The target was the ferredoxin subunit of anthranilate 1,2-dioxygenase, and the binder was a nanobody directed at a patch of strands and loops on its surface. All structures and binding outcomes here came from computational prediction, and none was measured experimentally.

Target sequence: MSWVAVCDISQVQEEFPFSAKVDNAEIGIFLVEDQYYALEDVCPHAYALLSQGFVEDGKVECPLHEAVFDIKTGKCLREPGGRDLKTYQTRVHDNQIEISLIEE

Starting nanobody: QVQLQESGGGLVQAGGSLRLSCAASGNTSGLGRMGWYRQAPGKEREFVAGIADGITRYADSVKGRFTISRDNAKNTVYLQMNSLKPEDTAVYYCAALDRARNEVYWGQGTQVTVSS

Computed backbone of the complex, before any changes:
Amino acid sequence: MSWVAVCDISQVQEEFPFSAKVDNAEIGIFLVEDQYYALEDVCPHAYALLSQGFVEDGKVECPLHEAVFDIKTGKCLREPGGRDLKTYQTRVHDNQIEISLIEE
Amino acid sequence: QVQLQESGGGLVQAGGSLRLSCAASGNTSGLGRMGWYRQAPGKEREFVAGIADGITRYADSVKGRFTISRDNAKNTVYLQMNSLKPEDTAVYYCAALDRARNEVYWGQGTQVTVSS
């Protein structure tokens, strides 16, 4: 399992997620209840970055069409999300958020 | 860099209206979501309204009274505030999220005071 550093912990806020591109994957980094989560950043319905959407109560709303996903699990909670999001393991090492590119 | 300049704040009687403006200047091509936040004395900053490519979002406390809009030609976001209440008294801040740089830009704030 290899870890890739994505950003500093200070670059992620609950209302302002971080958008990363790692090995051609677009990944959003979210903060919920003092823990970091990594999700597929492109909404399955149409090209829109979920990290640019609205975050509330552990959920993110797509900025284009109102799809809603659970940040902790990637589960689609409201259409037109289309499917659940891919998720990635995260850890904090030396104040950097790292992700594992092996999908869970 | 992006600079945000708020205007339109002031003193108004309860039941009145104000329109806030937030003009963005500089390298604005990467701006995505924009929004309004407010902070009353002794309270934490709270979300008021936001506008993204296809949707708007409002805090429950302002829904039906406030309307956010954007003029892309002017790089300006507006907050129309109707039926104002004393509890709307706060400093209002504009914020913008730069999708290319992962940066959040904040304006300096504009005071809104609603007298009873």
């Amino acid at each position: 399992m290899s870890w890739v550093a994505v950003c500093d912990i200070s670059q992620v806020q609950e209302e302002f997620p971080f958008s990363a591109k790692v090995d051609n994957a677009e990944i959003g980094i979210f903060l919920v209840e003092d823990q970091y989560y990594a999700l597929e950043d492109v909404c399955p319905h149409a090209y829109a970055l979920l990290s640019q959407g609205f975050v509330e109560d552990g959920k993110v709303e797509c900025p284009l069409h109102e799809a809603v996903f659970d940040i902790k699990t990637g589960k689609c909670l409201r259409e037109p999300g289309g499917r659940d999001l891919k998720t990635y393991q995260t850890r904090v090492h030396d104040n950097q958020i790292e992700i594992s590119l092996i999908e869970e | 860099q992006v600079q945000l300049q708020e205007s339109g704040g002031g003193l108004v009687q309860a039941g009145g209206s104000l329109r806030l403006s937030c003009a963005a200047s500089g390298n604005t091509s990467g701006l995505g979501r924009m929004g309004w936040y407010r902070q009353a004395p002794g309270k934490e900053r709270e979300f008021v309204a936001g506008i993204a490519d296809g949707i708007t979002r409002y805090a429950d406390s302002v829904k039906g009274r406030f309307t956010i809009s954007r003029d892309n030609a002017k790089n300006t976001v507006y907050l129309q505030m109707n039926s104002l209440k004393p509890e709307d008294t706060a400093v209002y801040y504009c914020a913008a999220l730069d999708r290319a740089r992962n940066e959040v830009y904040w304006g300096q704030g504009t005071q809104v005071t609603v007298s009873s």

On the target, the site included the aromatic residues F16, F18 and F54, along with S19, Q52, G53, P63 and the acidic E15, E56 and E61. Numbering runs sequentially along each chain and follows no antibody scheme. Every mutation was made in the nanobody and judged against the parent sequence, meaning the best design up to that point.

The first design carried R33L in CDR1. The arginine had hydrogen-bonded to the target backbone at E15 and G53, rested against target F16 and F54, and bonded to target Q52 through its own backbone. Judged against the parent sequence, the predicted hold was far looser. The variant could not be placed reliably on the target. Leucine's side chain cannot form hydrogen bonds, and this sequence may have depended on them.

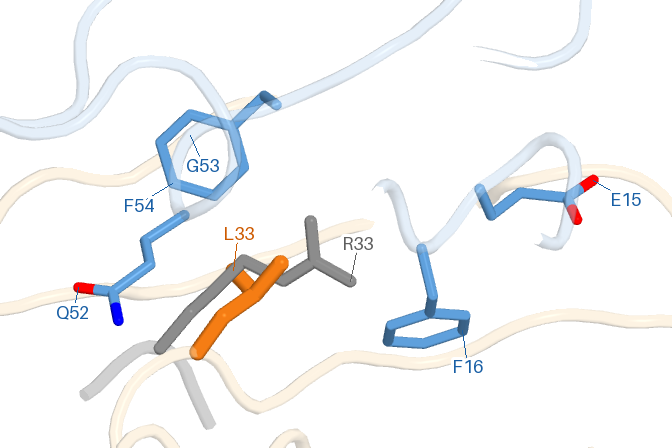
R33L near target E15, F16, Q52, G53 and F54, with the old side chain in gray, the new one in orange and the target's residues in blue. Throughout, dashed lines are the polar contacts of just the one model drawn; the text goes by what most predictions agree on, which may be fewer bonds.

Next came A52V/G54V/V104P. In CDR2, A52 had touched target F54 and P63, and G54 had made a backbone hydrogen bond with that proline; in CDR3, V104 had lain against target F16. Under these mutations, predicted affinity moved upward, and the design became the parent sequence. V52 and P104 kept their predecessors' partners, while V54 had no lasting contact. The framework contacts shifted: Y37 moved from target F16 to E15, F47 moved from target F54 to E56, and R45 gained a salt bridge with target E15. The nanobody may have settled in more favorably, but no single mutation could be credited.

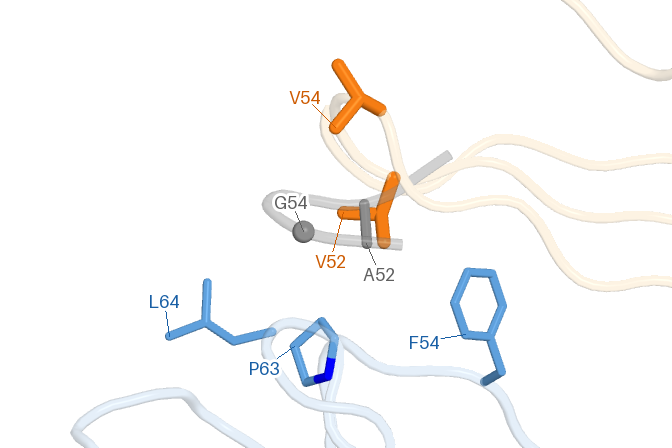
A52V/G54V beside target F54, P63 and L64.

P104I replaced the proline resting on target F16. Relative to the parent sequence, modelled binding deteriorated sharply. Isoleucine still reached F16, but nanobody R45 lost its salt bridge and F47 left target E56, although some other contacts formed. Proline restricts the backbone, so it may have helped set the shape of CDR3 and the framework's approach.

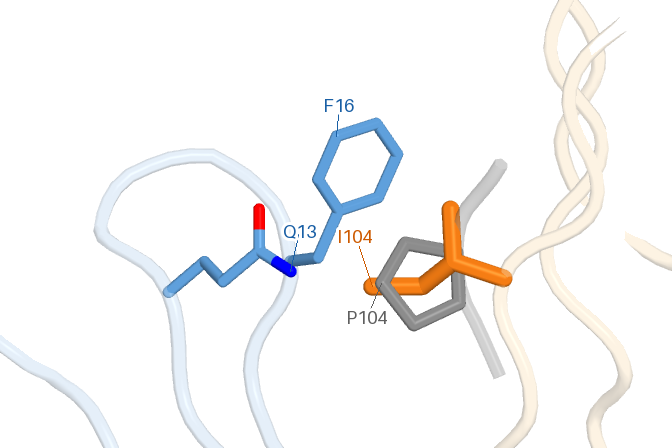
P104I beside target Q13 and F16.

N102Q lengthened a CDR3 residue that touched target F18 and S19 and hydrogen-bonded to the S19 backbone. The variant's predicted grip loosened. Glutamine made the same contacts, so these did not explain the decline; its extra flexibility may have made them costlier to hold.

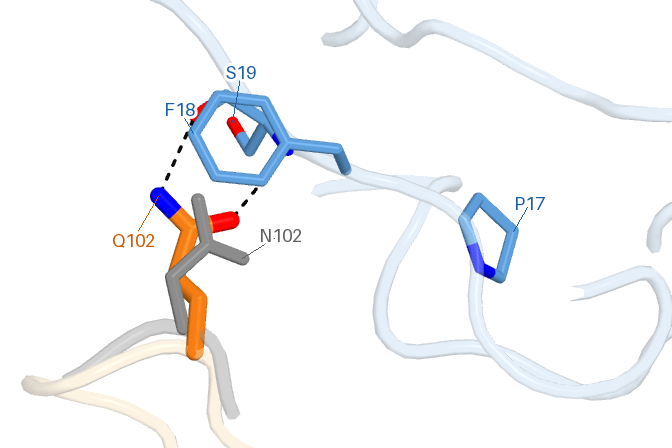
N102Q beside target P17, F18 and S19.

P104F put an aromatic ring in place of the proline at target F16. Against the parent sequence, the computed hold was looser. Phenylalanine kept F16 and also reached target Q11 and Q13. The broader contact apparently did not make up for losing proline's backbone constraint.

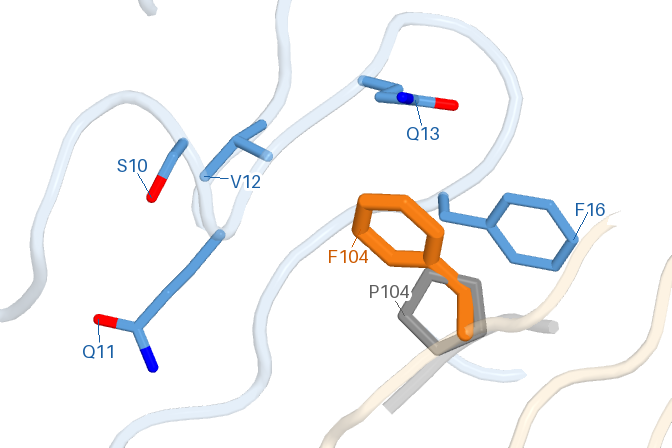
P104F near target Q11, Q13 and F16.

R33L was then made in the parent sequence carrying A52V/G54V/V104P, where the arginine still bonded to the target backbone at E15 and G53 and touched target F16 and F54. Predicted affinity moved upward, and the mutation was carried forward. Leucine sat against F16, G53 and F54, and nanobody Y37 regained target F16, though nanobody E44 came near the similarly charged target E14. A nonpolar side chain suits a place between aromatic rings. The opposite result in the starting sequence suggested that this benefit depended on the earlier mutations.

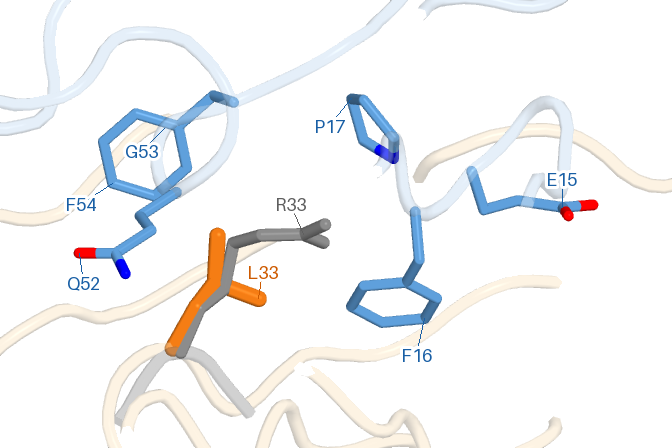
R33L among target F16, Q52, G53 and F54.

N102Q was tested in this new parent sequence, where asparagine still met target F18 and S19. Modelled binding deteriorated. Glutamine again preserved the local contacts and hydrogen bond, while nanobody V52 lost target P63. The longer side chain may have nudged the nanobody out of position.

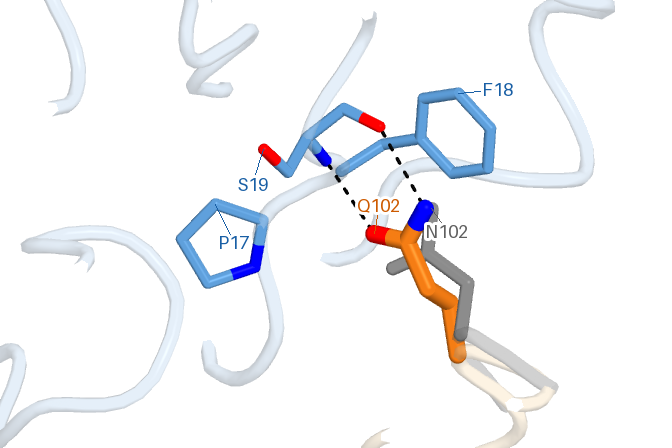
N102Q next to target P17, F18 and S19.

L33A shortened the side chain lying against target F16, G53 and F54. The predicted grip loosened greatly. No dependable complex emerged, probably because a methyl group could not fill the space between the rings.

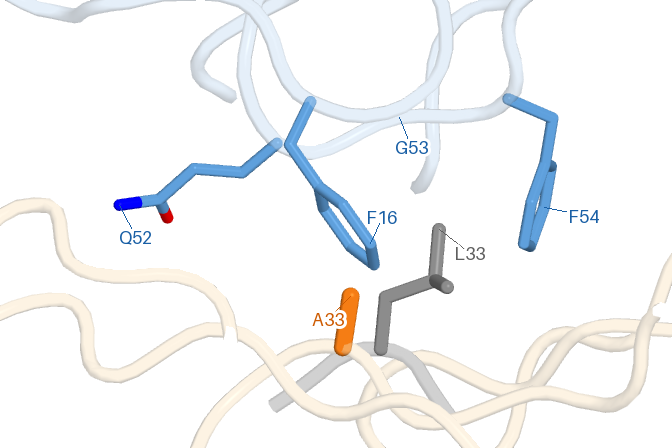
L33A among target F16, Q52, G53 and F54.

G50R added a long, charged side chain in CDR2, where glycine had only grazed target F54. Compared with the parent sequence, the predicted hold was looser. R50 touched F54 and bonded to the target backbone at E15 and G53, as R33 once had. However, nanobody L33 left G53 and F54 for target Q52, and Y37 lost target F16. The arginine seemed to compete for space that leucine used better.

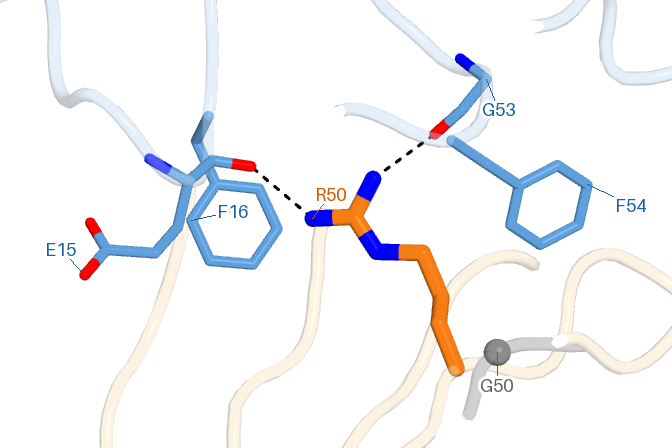
G50R near target E15, F16, G53 and F54.

L97I altered a CDR3 residue that contacted target F16 and Q52. Computed affinity moved steeply downward. Isoleucine retained F16 but no longer reached Q52. The two side chains are equal in size, so branching closer to the backbone was the likely problem.

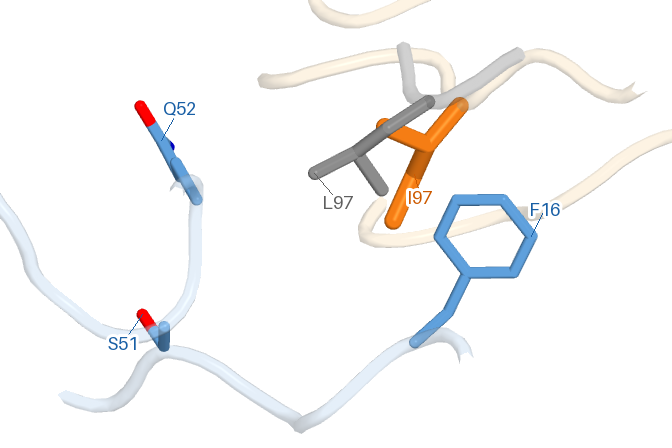
L97I near target F16, S51 and Q52.

P104I was revisited with L33 in place, again replacing the proline against target F16. Predicted binding deteriorated severely. This time there was no trustworthy binding arrangement, consistent with the loop relying on proline in either background.

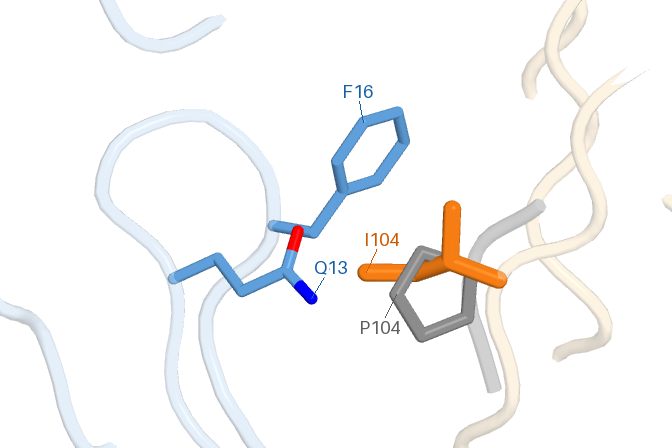
P104I next to target Q13 and F16.

In R57Y/A95G/L97I, the CDR2 arginine had touched target F54 and formed a salt bridge with target E61, while lying near the positive target R78. A95 had touched target F16, and L97 both F16 and Q52. The modelled grip loosened greatly. The complex was too uncertain to read for contacts. L97I had been damaging alone, so the effects of the other mutations could not be separated.

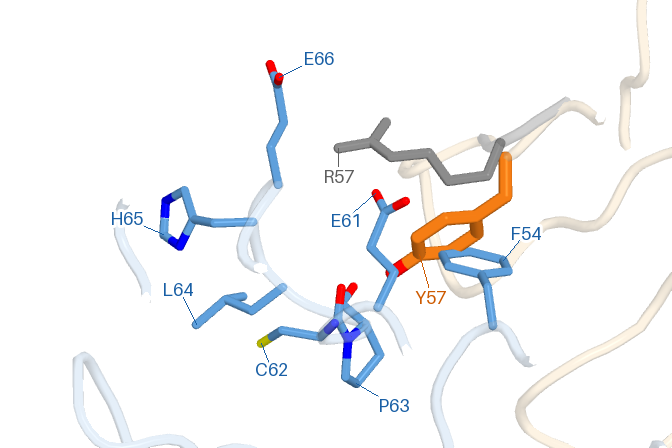
R57Y near target F54, E61 and P63, with the variant laid onto the earlier design's pose.

R99V replaced a CDR3 arginine that lay against target Q52. Judged against the parent sequence, the predicted hold was firmer, and the mutation was kept. Valine touched the same residue, so the contacts offered no clear explanation. The arginine had no salt bridge to the target, and a compact side chain may have supplied the contact with less flexibility and less charge to shield from water.

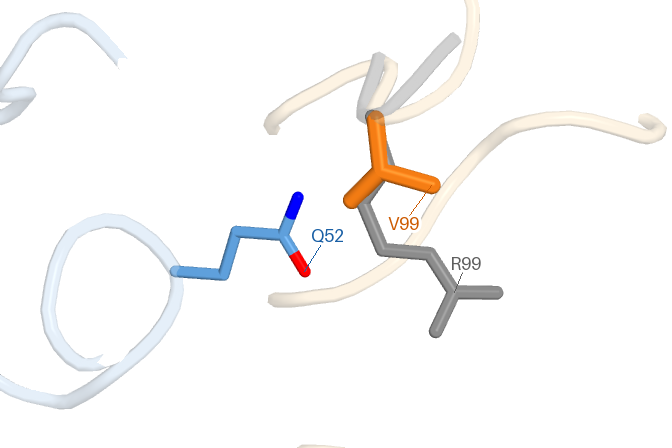
R99V beside target Q52.

P104K exchanged the proline on target F16 for lysine. Predicted affinity moved far downward. The variant found no convincing position on the target. Lysine presumably relaxed the loop's constraint, and it also brought a charge to an aromatic contact.

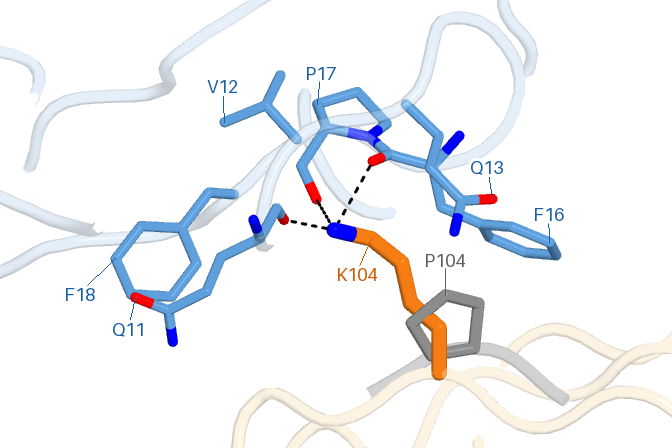
P104K near target Q13, F16 and F18.

L33V/I55L/N102W changed the leucine touching target F16 and F54, the CDR2 isoleucine touching F54, and the asparagine at target F18 and S19. Relative to the parent sequence, computed binding deteriorated sharply. No reliable complex was obtained. Less bulk at position 33 and loss of the small amide at 102 were both plausible causes, but neither was isolated.

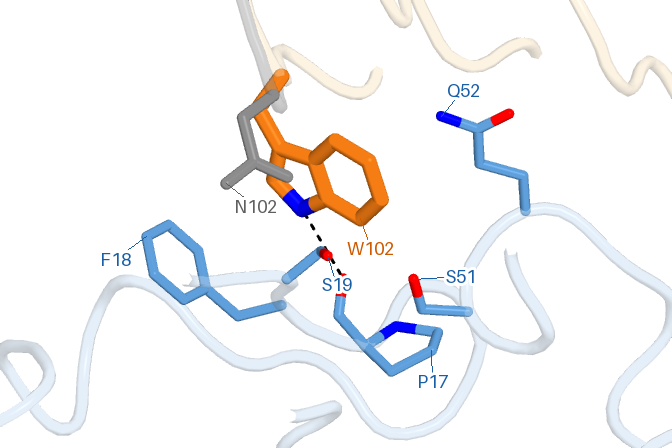
N102W near target F18, S19 and Q52.

In G30S/L33Q/P104G, the CDR1 glycine had made no persistent contact, L33 had touched target F16 and F54, and P104 had touched F16. The predicted grip loosened. S30 stayed clear of the target, Q33 touched F54 and bonded to the target backbone at G53, and the G104 backbone bonded to target Q13. Nanobody positions 33, 37 and 104 all lost F16, suggesting that the new hydrogen bonds were a poor trade for covering that ring.

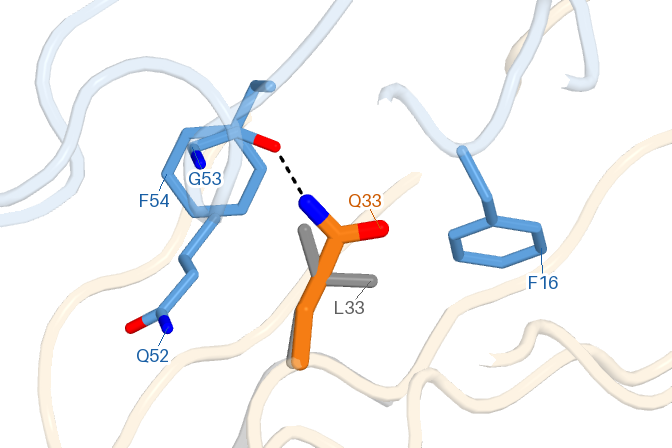
L33Q among target F16, Q52, G53 and F54.

R57P removed the arginine that touched target F54, paired with target E61 and lay near target R78. Against the parent sequence, the modelled hold was much looser. Proline kept F54, but the salt bridge disappeared, nanobody I55 lost F54, and Y37 lost target F16. Losing the charge pair, and perhaps distorting the backbone, evidently outweighed any relief from repulsion by R78.

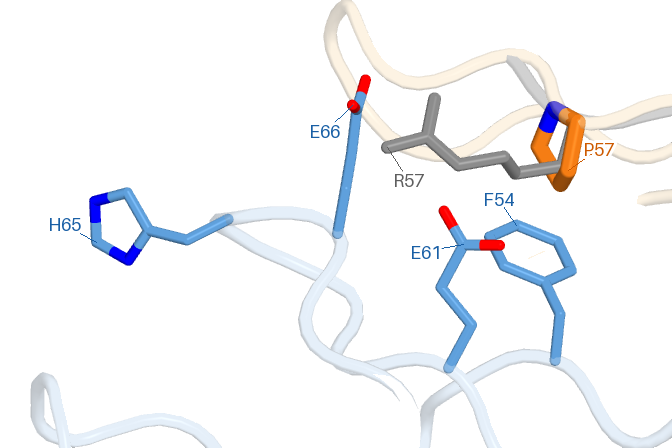
R57P near target F54, E61, H65 and E66.

N102L replaced the asparagine at target F18 and S19 with a nonpolar residue of similar size. Predicted affinity moved steeply downward. The binding position became uncertain. Leucine's side chain cannot hydrogen-bond to the S19 backbone, which may explain why it fared worse than glutamine.

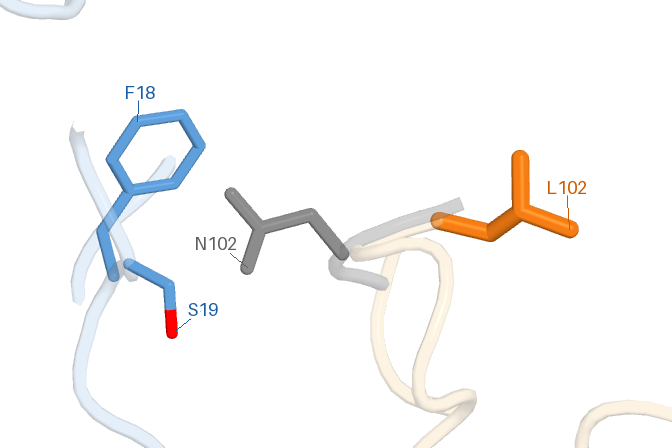
N102L beside target F18 and S19, with the variant laid onto the earlier design's pose.

L33M/V52T/R57Y changed the leucine at target F16 and F54, the valine at target F54 and P63, and the arginine paired with target E61. Computed binding deteriorated greatly. No well-defined complex resulted. Threonine added polarity to a nonpolar contact and tyrosine removed the charge, but the loss could not be assigned to any one mutation.

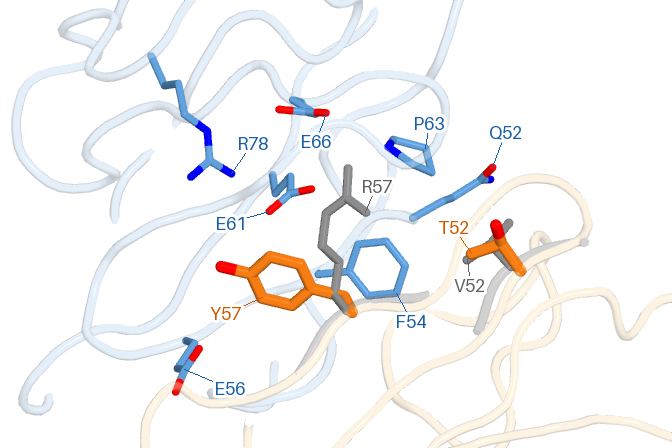
R57Y/V52T near target F54, E56, E61 and P63, with the variant laid onto the earlier design's pose.

The best design overall carried R33L/A52V/G54V/R99V/V104P. It was predicted to bind far better than the starting nanobody, with a confidently modelled interface.

Final sequence: QVQLQESGGGLVQAGGSLRLSCAASGNTSGLGLMGWYRQAPGKEREFVAGIVDVITRYADSVKGRFTISRDNAKNTVYLQMNSLKPEDTAVYYCAALDVARNEPYWGQGTQVTVSS

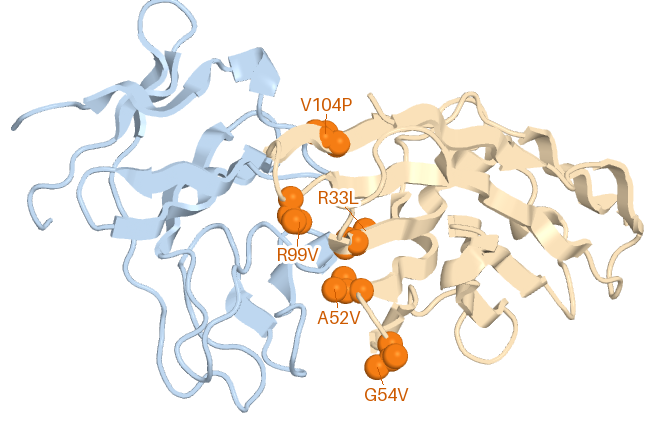
The whole final complex, with the target in pale blue, the nanobody in pale orange and the side chains that differ from the start as orange spheres.

The predictions favored close, largely nonpolar coverage of the target's F16 and F54. Nanobody Y37, A95, L97, P104 and W106 surrounded F16, while V52, I55 and R57 met F54. L33 spanned both rings, but was favored over arginine only once A52V/G54V/V104P was present. At target Q52, the preferred partners were leucine at nanobody position 97 and valine at 99. Proline outperformed every replacement tested at 104.

Around that core, the favored designs kept specific polar contacts: the short amide of nanobody N102 at the target S19 backbone, R57 with target E61, and R45 with target E15, although R45 was never mutated. The predictions argued against shrinking position 33 to alanine, crowding it with arginine at 50, using isoleucine at 97, lengthening 102 or removing its amide, and giving up the arginine at 57. Added hydrogen bonds brought no predicted gain in the designs that lost contact with the target's aromatic rings.